Scientist: How does a small helical protein grip a site that mixes greasy side chains with charged ones, without burying a charge unpaired? The target is an Activator of Hsp90 ATPase homologue 1/2-like C-terminal domain-containing protein from Streptomycetaceae.

Target sequence: MAVQHRLVRTRPDRVWAVLEDADCYAEWVVGTHLSRATDPRWPQEGSALTYQVKAGPFTYEGETVVRVHEPPDRLELEARAGDHVSARIAIQVRPWGEETLVILDEHPLRGRGWTFHNAAIDAVAQWRHRAMLARLAGVCEDGHRERP

Starting minibinder, the initial parent sequence: MNNDNEDFEEEMIEMVASFTEELLEESGDESAEEIYKFLKPAKKLLKYLKKASKHLSPKEKEELLDAIIVMLFGPA

A model of the two together, with the target as the first chain:
Amino acid sequence: MAVQHRLVRTRPDRVWAVLEDADCYAEWVVGTHLSRATDPRWPQEGSALTYQVKAGPFTYEGETVVRVHEPPDRLELEARAGDHVSARIAIQVRPWGEETLVILDEHPLRGRGWTFHNAAIDAVAQWRHRAMLARLAGVCEDGHRERP
Amino acid sequence: MNNDNEDFEEEMIEMVASFTEELLEESGDESAEEIYKFLKPAKKLLKYLKKASKHLSPKEKEELLDAIIVMLFGPA
Repeated sequence: MAVQHRLVRTRPDRVWAVLEDADCYAEWVVGTHLSRATDPRWPQEGSALTYQVKAGPFTYEGETVVRVHEPPDRLELEARAGDHVSARIAIQVRPWGEETLVILDEHPLRGRGWTFHNAAIDAVAQWRHRAMLARLAGVCEDGHRERP
Repeated sequence: MNNDNEDFEEEMIEMVASFTEELLEESGDESAEEIYKFLKPAKKLLKYLKKASKHLSPKEKEELLDAIIVMLFGPA
């Protein structure tokens, strides 16, 4: 379980709008090529988006489901691949003066027989999460790119 | 098509390589030392995954690929 946080230099309602926009997902989640809401109710609980990953000649599709939606400050997402593997991320949005503290808490990968106790896996995950928060901050802070 | 071992290993390599390349683009560092610091954990991860996969059934290999996808590319 890893907890990361980042101060985002914009208002909380801007950050929240980005998190609720399924089409922005690919801009802040590292490695995602495209994203699309499969349900127009995104981000209501139980709604989903699909995402694509390209790795050389290989293309993968996955699904992310909203498990908790408590506006204006809490969103929990579950990424799925195949029938047996998922991971869950909790995102909290907290006012910090006129700016926003974003807290990201990842729950361990769930699946049959997969236990990751490896320093290299931990290092890669930490690197990914920091990059993801930096991208999210960039999207939120770049006002001319986004219209919530 | 490739036997399940060779095709499987190629998929793992491509996933880790794609992930690593994207993160290196984010770094913005130009020094060889900084690039090497990012590549070293990625190489260790791939070595670990290859070792873990050697005796897996085809179903277990599929589940490992799913785990790699979620670990490197999901919102997690």

Colleague: Every structure and binding effect here is a model's prediction, presumably reasonable but not measured.

Scientist: Does the binder's F19K+A67L variant enhance binding?

Colleague: No, it is predicted to reduce binding. In the first helix, F19 rests against target V30, V124 and R128, while A67, in the third, only grazes the target. Lysine may be unwelcome among valines and beside an arginine, but the variant has no reliable pose to check.

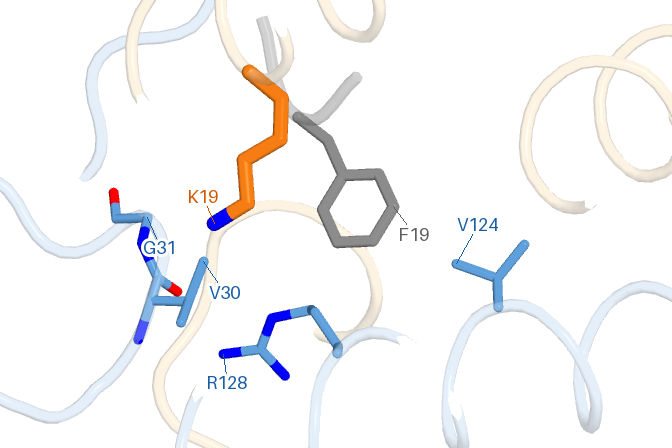
F19K near target V30, V124 and R128, with the old side chain gray, the new orange and target residues blue. In every panel, a dashed line is a polar contact in that particular model; a bond that most other predictions lack is treated as absent in the text.

Scientist: True or false: E63L+L72Y would outperform the parent sequence.

Colleague: False, it is expected to underperform. Binder E63 touches target W114, and the backbone of L72 hydrogen-bonds to target R128. The model cannot place this variant confidently, so the cause stays open.

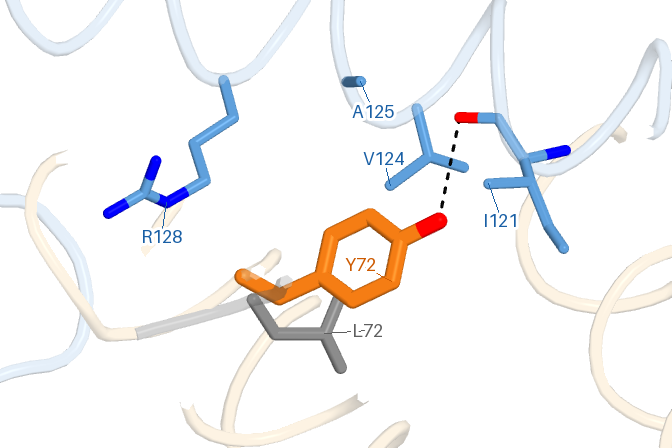
L72Y with target I121, V124, A125 and R128.

Scientist: What does L45H+A76L do to recognition?

Colleague: Predicted recognition suffers badly. L45, in the binder's second helix, meets target V124, and the terminal A76 sits against target A87 and E106. Histidine adds polarity and leucine adds bulk. Either could disrupt the fit, though again no dependable pose emerges.

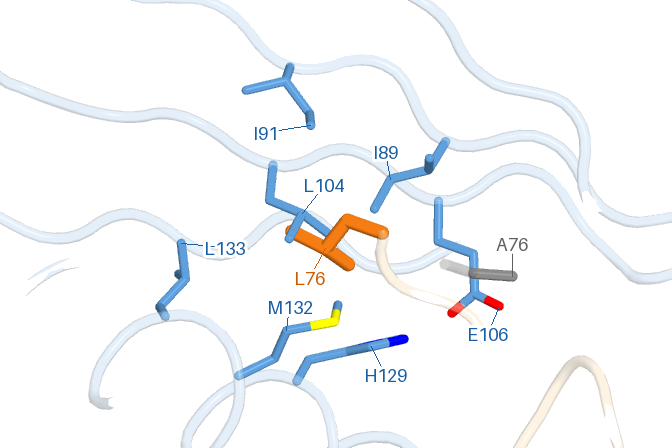
A76L laid onto the earlier design's pose, with target I89, L104, E106 and M132.

Scientist: Claim: M71R+A76P and the parent sequence bind about equally. True or false?

Colleague: False; the variant is predicted to bind better and becomes the parent sequence. Binder M71 lies against target I121. Arginine keeps that contact, forms salt bridges with target E106 and D122, and hydrogen-bonds to the F116 backbone. Proline moves the binder's tip against target Y25, W28, V29 and M132. Paired charges and a nonpolar ring among aromatics could both contribute.

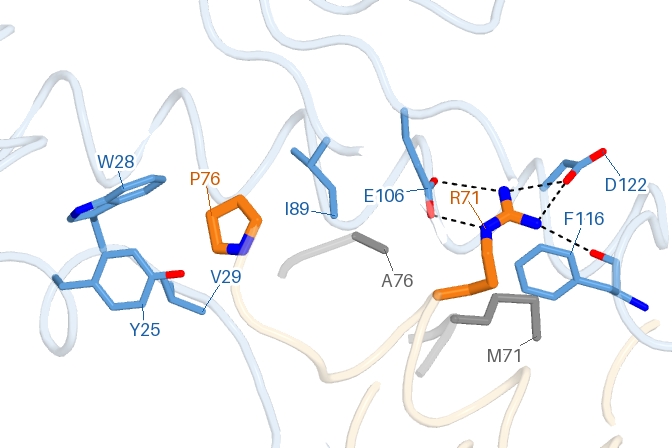
A76P and M71R, the old binder laid onto the new pose, with target Y25, W28, E106 and D122.

Scientist: Is E22D+R71K a stronger binder than the parent sequence, or a weaker one?

Colleague: A weaker one, as modelled. Binder K71 keeps the salt bridges but loses the hydrogen bond to target F116. The shorter D22 still bonds to the target's G31 backbone, but gives up T32 and the packing on V30. Preserving charge apparently isn't enough; reach and geometry may matter too.

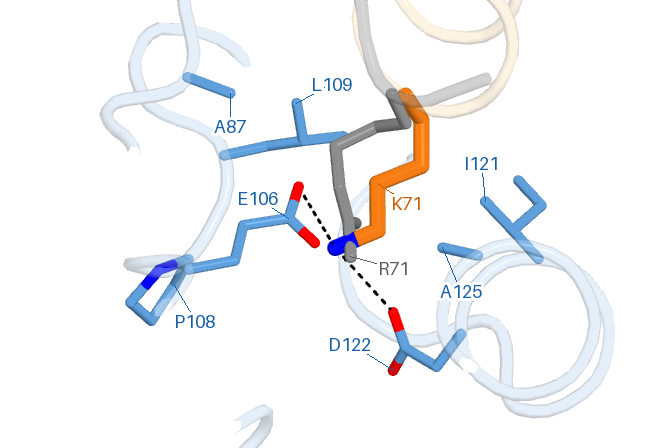
R71K with target E106, I121 and D122.

Scientist: Does M15W+L45M+L72W retain, exceed or fall short of the parent sequence's binding?

Colleague: It falls short in the prediction. Binder W15 spreads onto target V53, K54 and F58, M45 adds A120, and W72 gains a hydrogen bond to the I121 backbone. Elsewhere, binder T20 and L24 leave target W127 and a salt bridge to R130 disappears. The added bulk may shift the binder, trading old contacts for new.

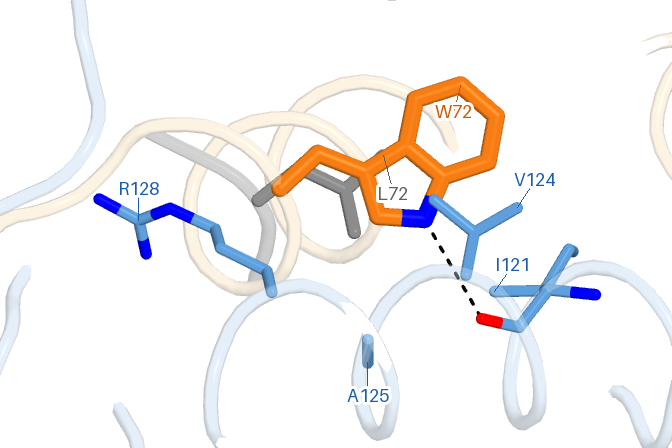
L72W with target I121, V124, A125 and R128.

Scientist: Does F19I+K59E+A67V enhance binding?

Colleague: Yes, predicted binding improves greatly, and this becomes the parent sequence. Binder K59 lies near the like-charged target R112, whereas glutamate forms a salt bridge with it. V67 packs against target V85 and G113, where alanine meets F116. I19 touches less than phenylalanine, only brushing target V30 and G31. Charge reversal is a plausible explanation, but no variant isolates it.

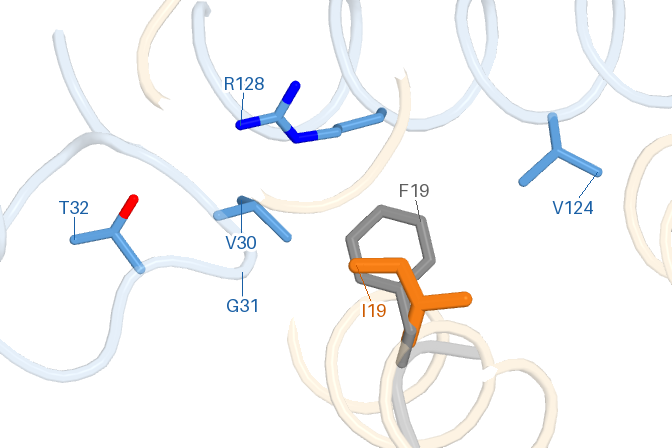
F19I with target V30, G31, V124 and R128.

Scientist: True or false: F38L+P75A would outperform the parent sequence.

Colleague: True, by the prediction, so it is carried forward. Binder L38 keeps target W127 while releasing R130. Position 75 leaves target Y25, Y51 and T64 for I89, and its backbone bonds to R128. The backbone of binder G74 switches from R128 to Y25. Removing proline's constraint may let the tail settle more comfortably.

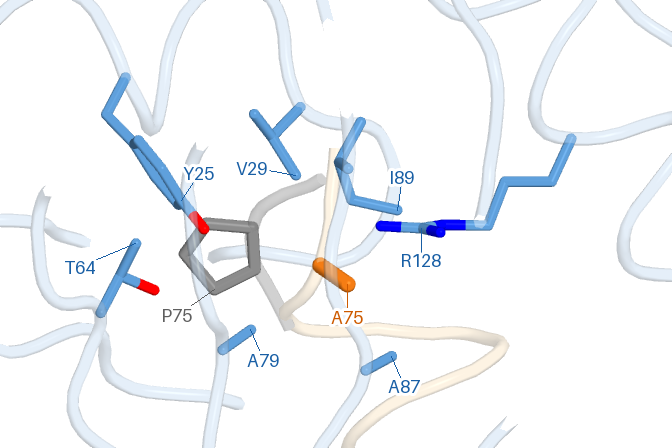
P75A with target Y25, T64, I89 and R128.

Scientist: How does S18A+E63I affect recognition?

Colleague: Computed recognition looks essentially the same, so the parent sequence stays. Binder A18 loses serine's hydrogen bond to the target's K54 backbone, and I63 loses the salt bridge to R112. Both keep their packing, on target A55 and on R112 and F116 respectively. Those polar links may be dispensable, or offset by small gains elsewhere.

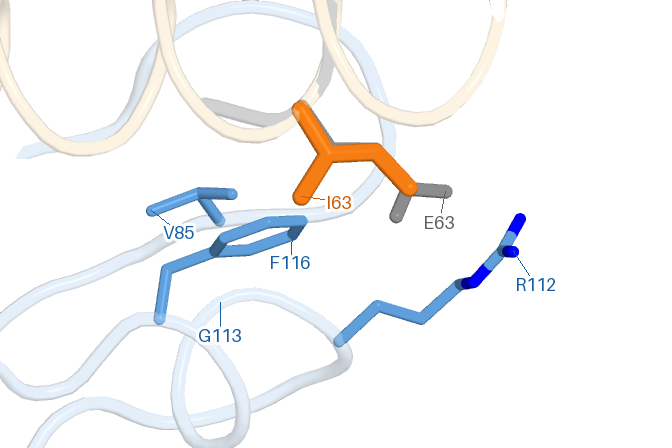
E63I with target R112, G113 and F116.

Scientist: Claim: D66F+P76A and the parent sequence bind about equally. True or false?

Colleague: True, about equally in the model, and neither replacement is kept. Binder F66 adds target Y60 and G82 to aspartate's contacts with A81 and V85. A76 holds target Y25, W28 and V29 but loses I89 and M132, and binder E11 loses Y60. Gains and losses may cancel.

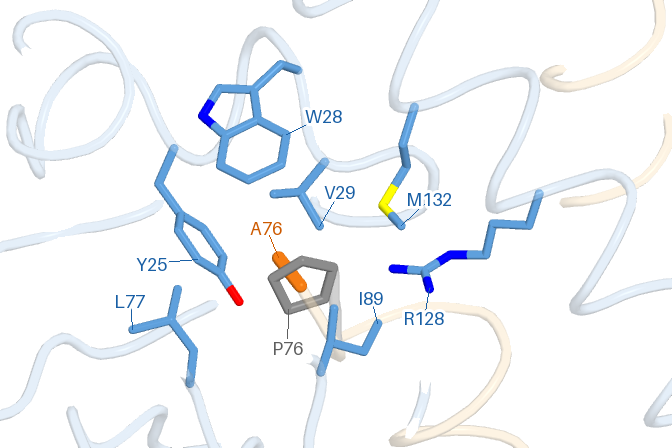
P76A with target Y25, W28, V29, I89 and M132.

Scientist: Is E14T+E26D+P76A stronger or weaker?

Colleague: Neither; it is predicted to bind equivalently and isn't kept. Binder T14 retains target F58, and D26 retains the salt bridge to R135. A76 now lies against target L77, A79 and I89, suggesting that a small terminal residue has more than one acceptable resting place.

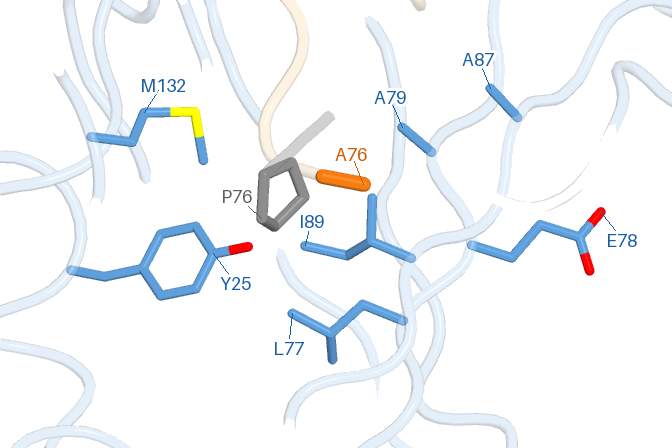
P76A with target L77, A79 and I89.

Scientist: Does R71I+A75F+P76W retain, exceed or fall short of the parent sequence's binding?

Colleague: It is predicted to fall far short. Binder I71 cannot pair with target E106 and D122. F75 reaches target Y25, V29, L49 and Y51, while W76 moves against L77, A79, I89 and E106. Backbone hydrogen bonds from binder F73 to target T32 and from G74 to Y25 are lost. Unpaired acids and a crowded tail are both plausible costs.

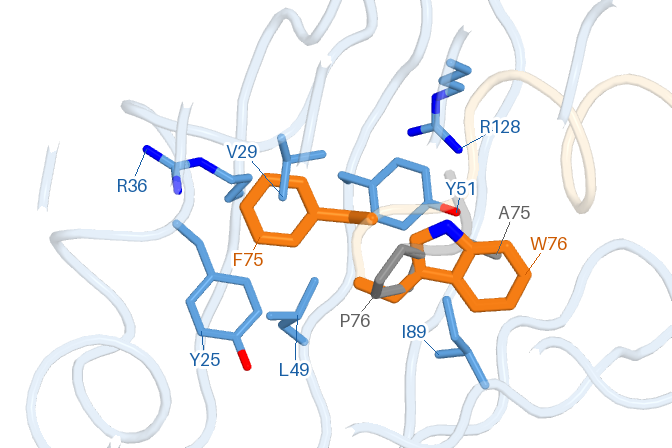
P76W and A75F with target Y25, V29, Y51 and I89.

Scientist: Does E11D+L23G+Y48V enhance binding?

Colleague: No, predicted binding drops sharply. Binder D11 loses the hydrogen bond to target Y60. Glycine removes leucine's packing on target V30, W127 and R128, and it also tends to destabilise helices. V48 scarcely reaches target N118, which tyrosine rests on. Each replacement shortens a contacting side chain, so the cost may be shared.

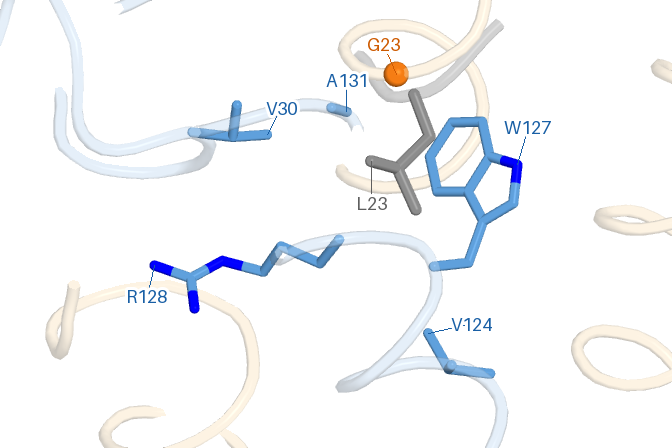
L23G with target V30, W127 and R128.

Scientist: True or false: M15L+D66G would outperform the parent sequence.

Colleague: False, the two are expected to tie, so the parent sequence stands. Binder L15 keeps target Y60 and adds A55, while G66 nearly loses contact with A81 and V85. Since phenylalanine at 66 also appears in a tie, that position seems permissive.

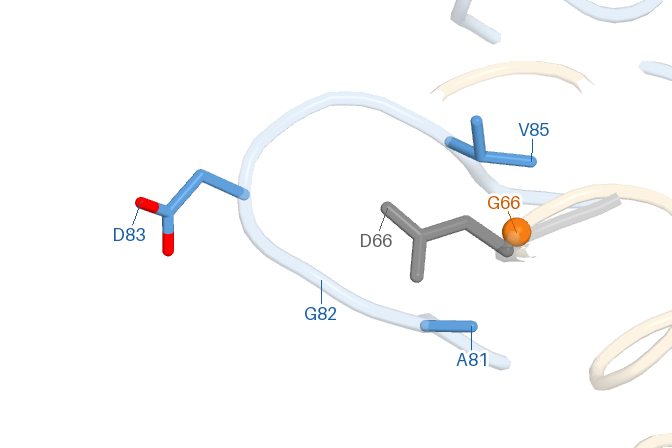
D66G with target A81, G82 and V85.

Scientist: What is the effect of S18D+Y48T on recognition?

Colleague: Recognition is predicted to suffer. Binder D18 hydrogen-bonds to the target's backbone at G56 instead of K54, and T48 only skims N118 and A120. Alanine at 18 appears in a tie, so losing the K54 bond seems an insufficient explanation. The new charge or the missing tyrosine ring could be responsible.

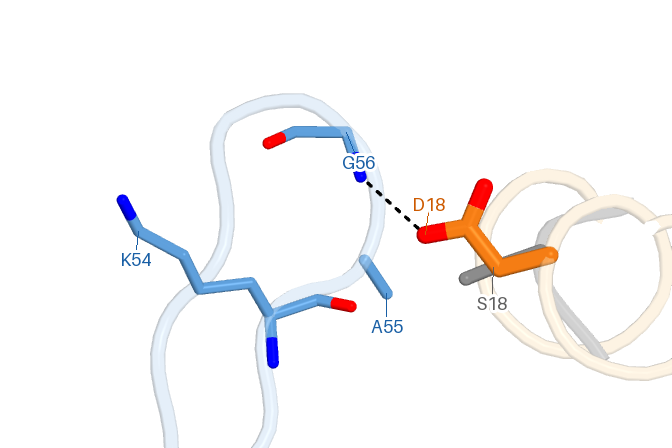
S18D with target K54, A55 and G56.

Scientist: Claim: I19T+E26Q and the parent sequence bind about equally. True or false?

Colleague: False; the variant binds worse in the prediction. Binder T19 loses isoleucine's packing on target V30, and Q26 replaces the salt bridge to R135 with a hydrogen bond. A nonpolar residue at 19 and an acid at 26 may both matter.

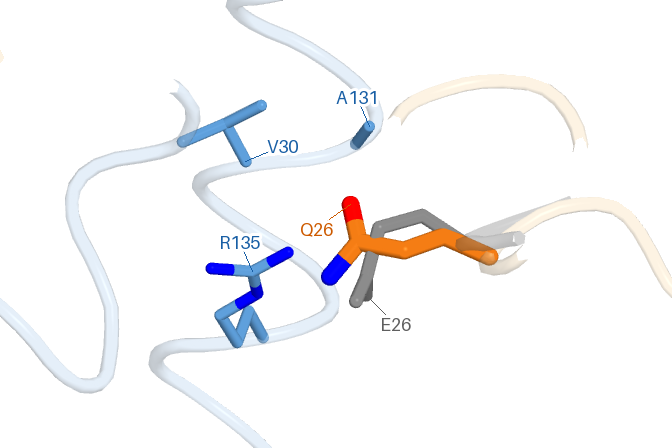
E26Q with target V30, A131 and R135.

Scientist: Which design comes out best overall?

Colleague: The one carrying F19I+F38L+K59E+A67V+M71R+P75A+A76P. It is predicted to bind far better than the starting design, with a confidently modelled interface.

Final sequence: MNNDNEDFEEEMIEMVASITEELLEESGDESAEEIYKLLKPAKKLLKYLKKASKHLSPEEKEELLDVIIVRLFGAP

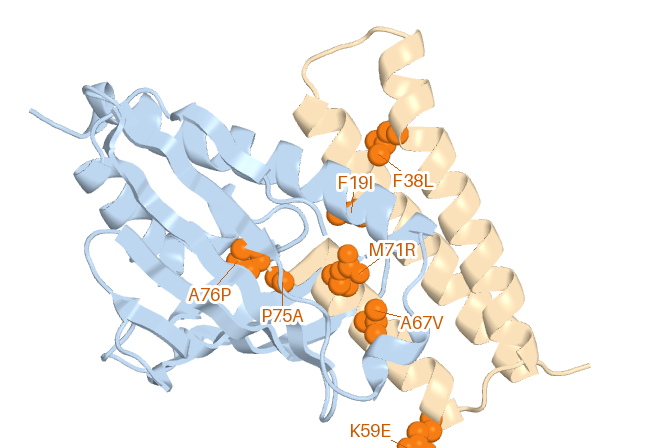
The final complex, with the target pale blue, the binder pale orange and side chains that differ from the start as orange spheres.

Scientist: What does this target want from a binder?

Colleague: The replacements come in groups, so single positions are inferences. The predictions favor arginine at binder 71, paired with target E106 and D122, and acids at 22 and 26 facing R135, with the longer glutamate at 22. Near target R112 they favor an acid over lysine at 59, although its salt bridge isn't evident in the final model.

For packing, they favor nonpolar side chains at binder 19, 23, 38 and 45, along target V30, W127, V124 and I121, with valine at 67 and tyrosine at 48. Binder residues 71 to 75 present their backbone to target R128, T32 and Y25, and the tail does best with alanine at 75 and proline or alanine at 76.

Binder positions 14, 63 and 66 look tolerant. The predictions discourage large side chains at 72, 75 and 76, polar ones at 19, and trimming those at 23 and 48.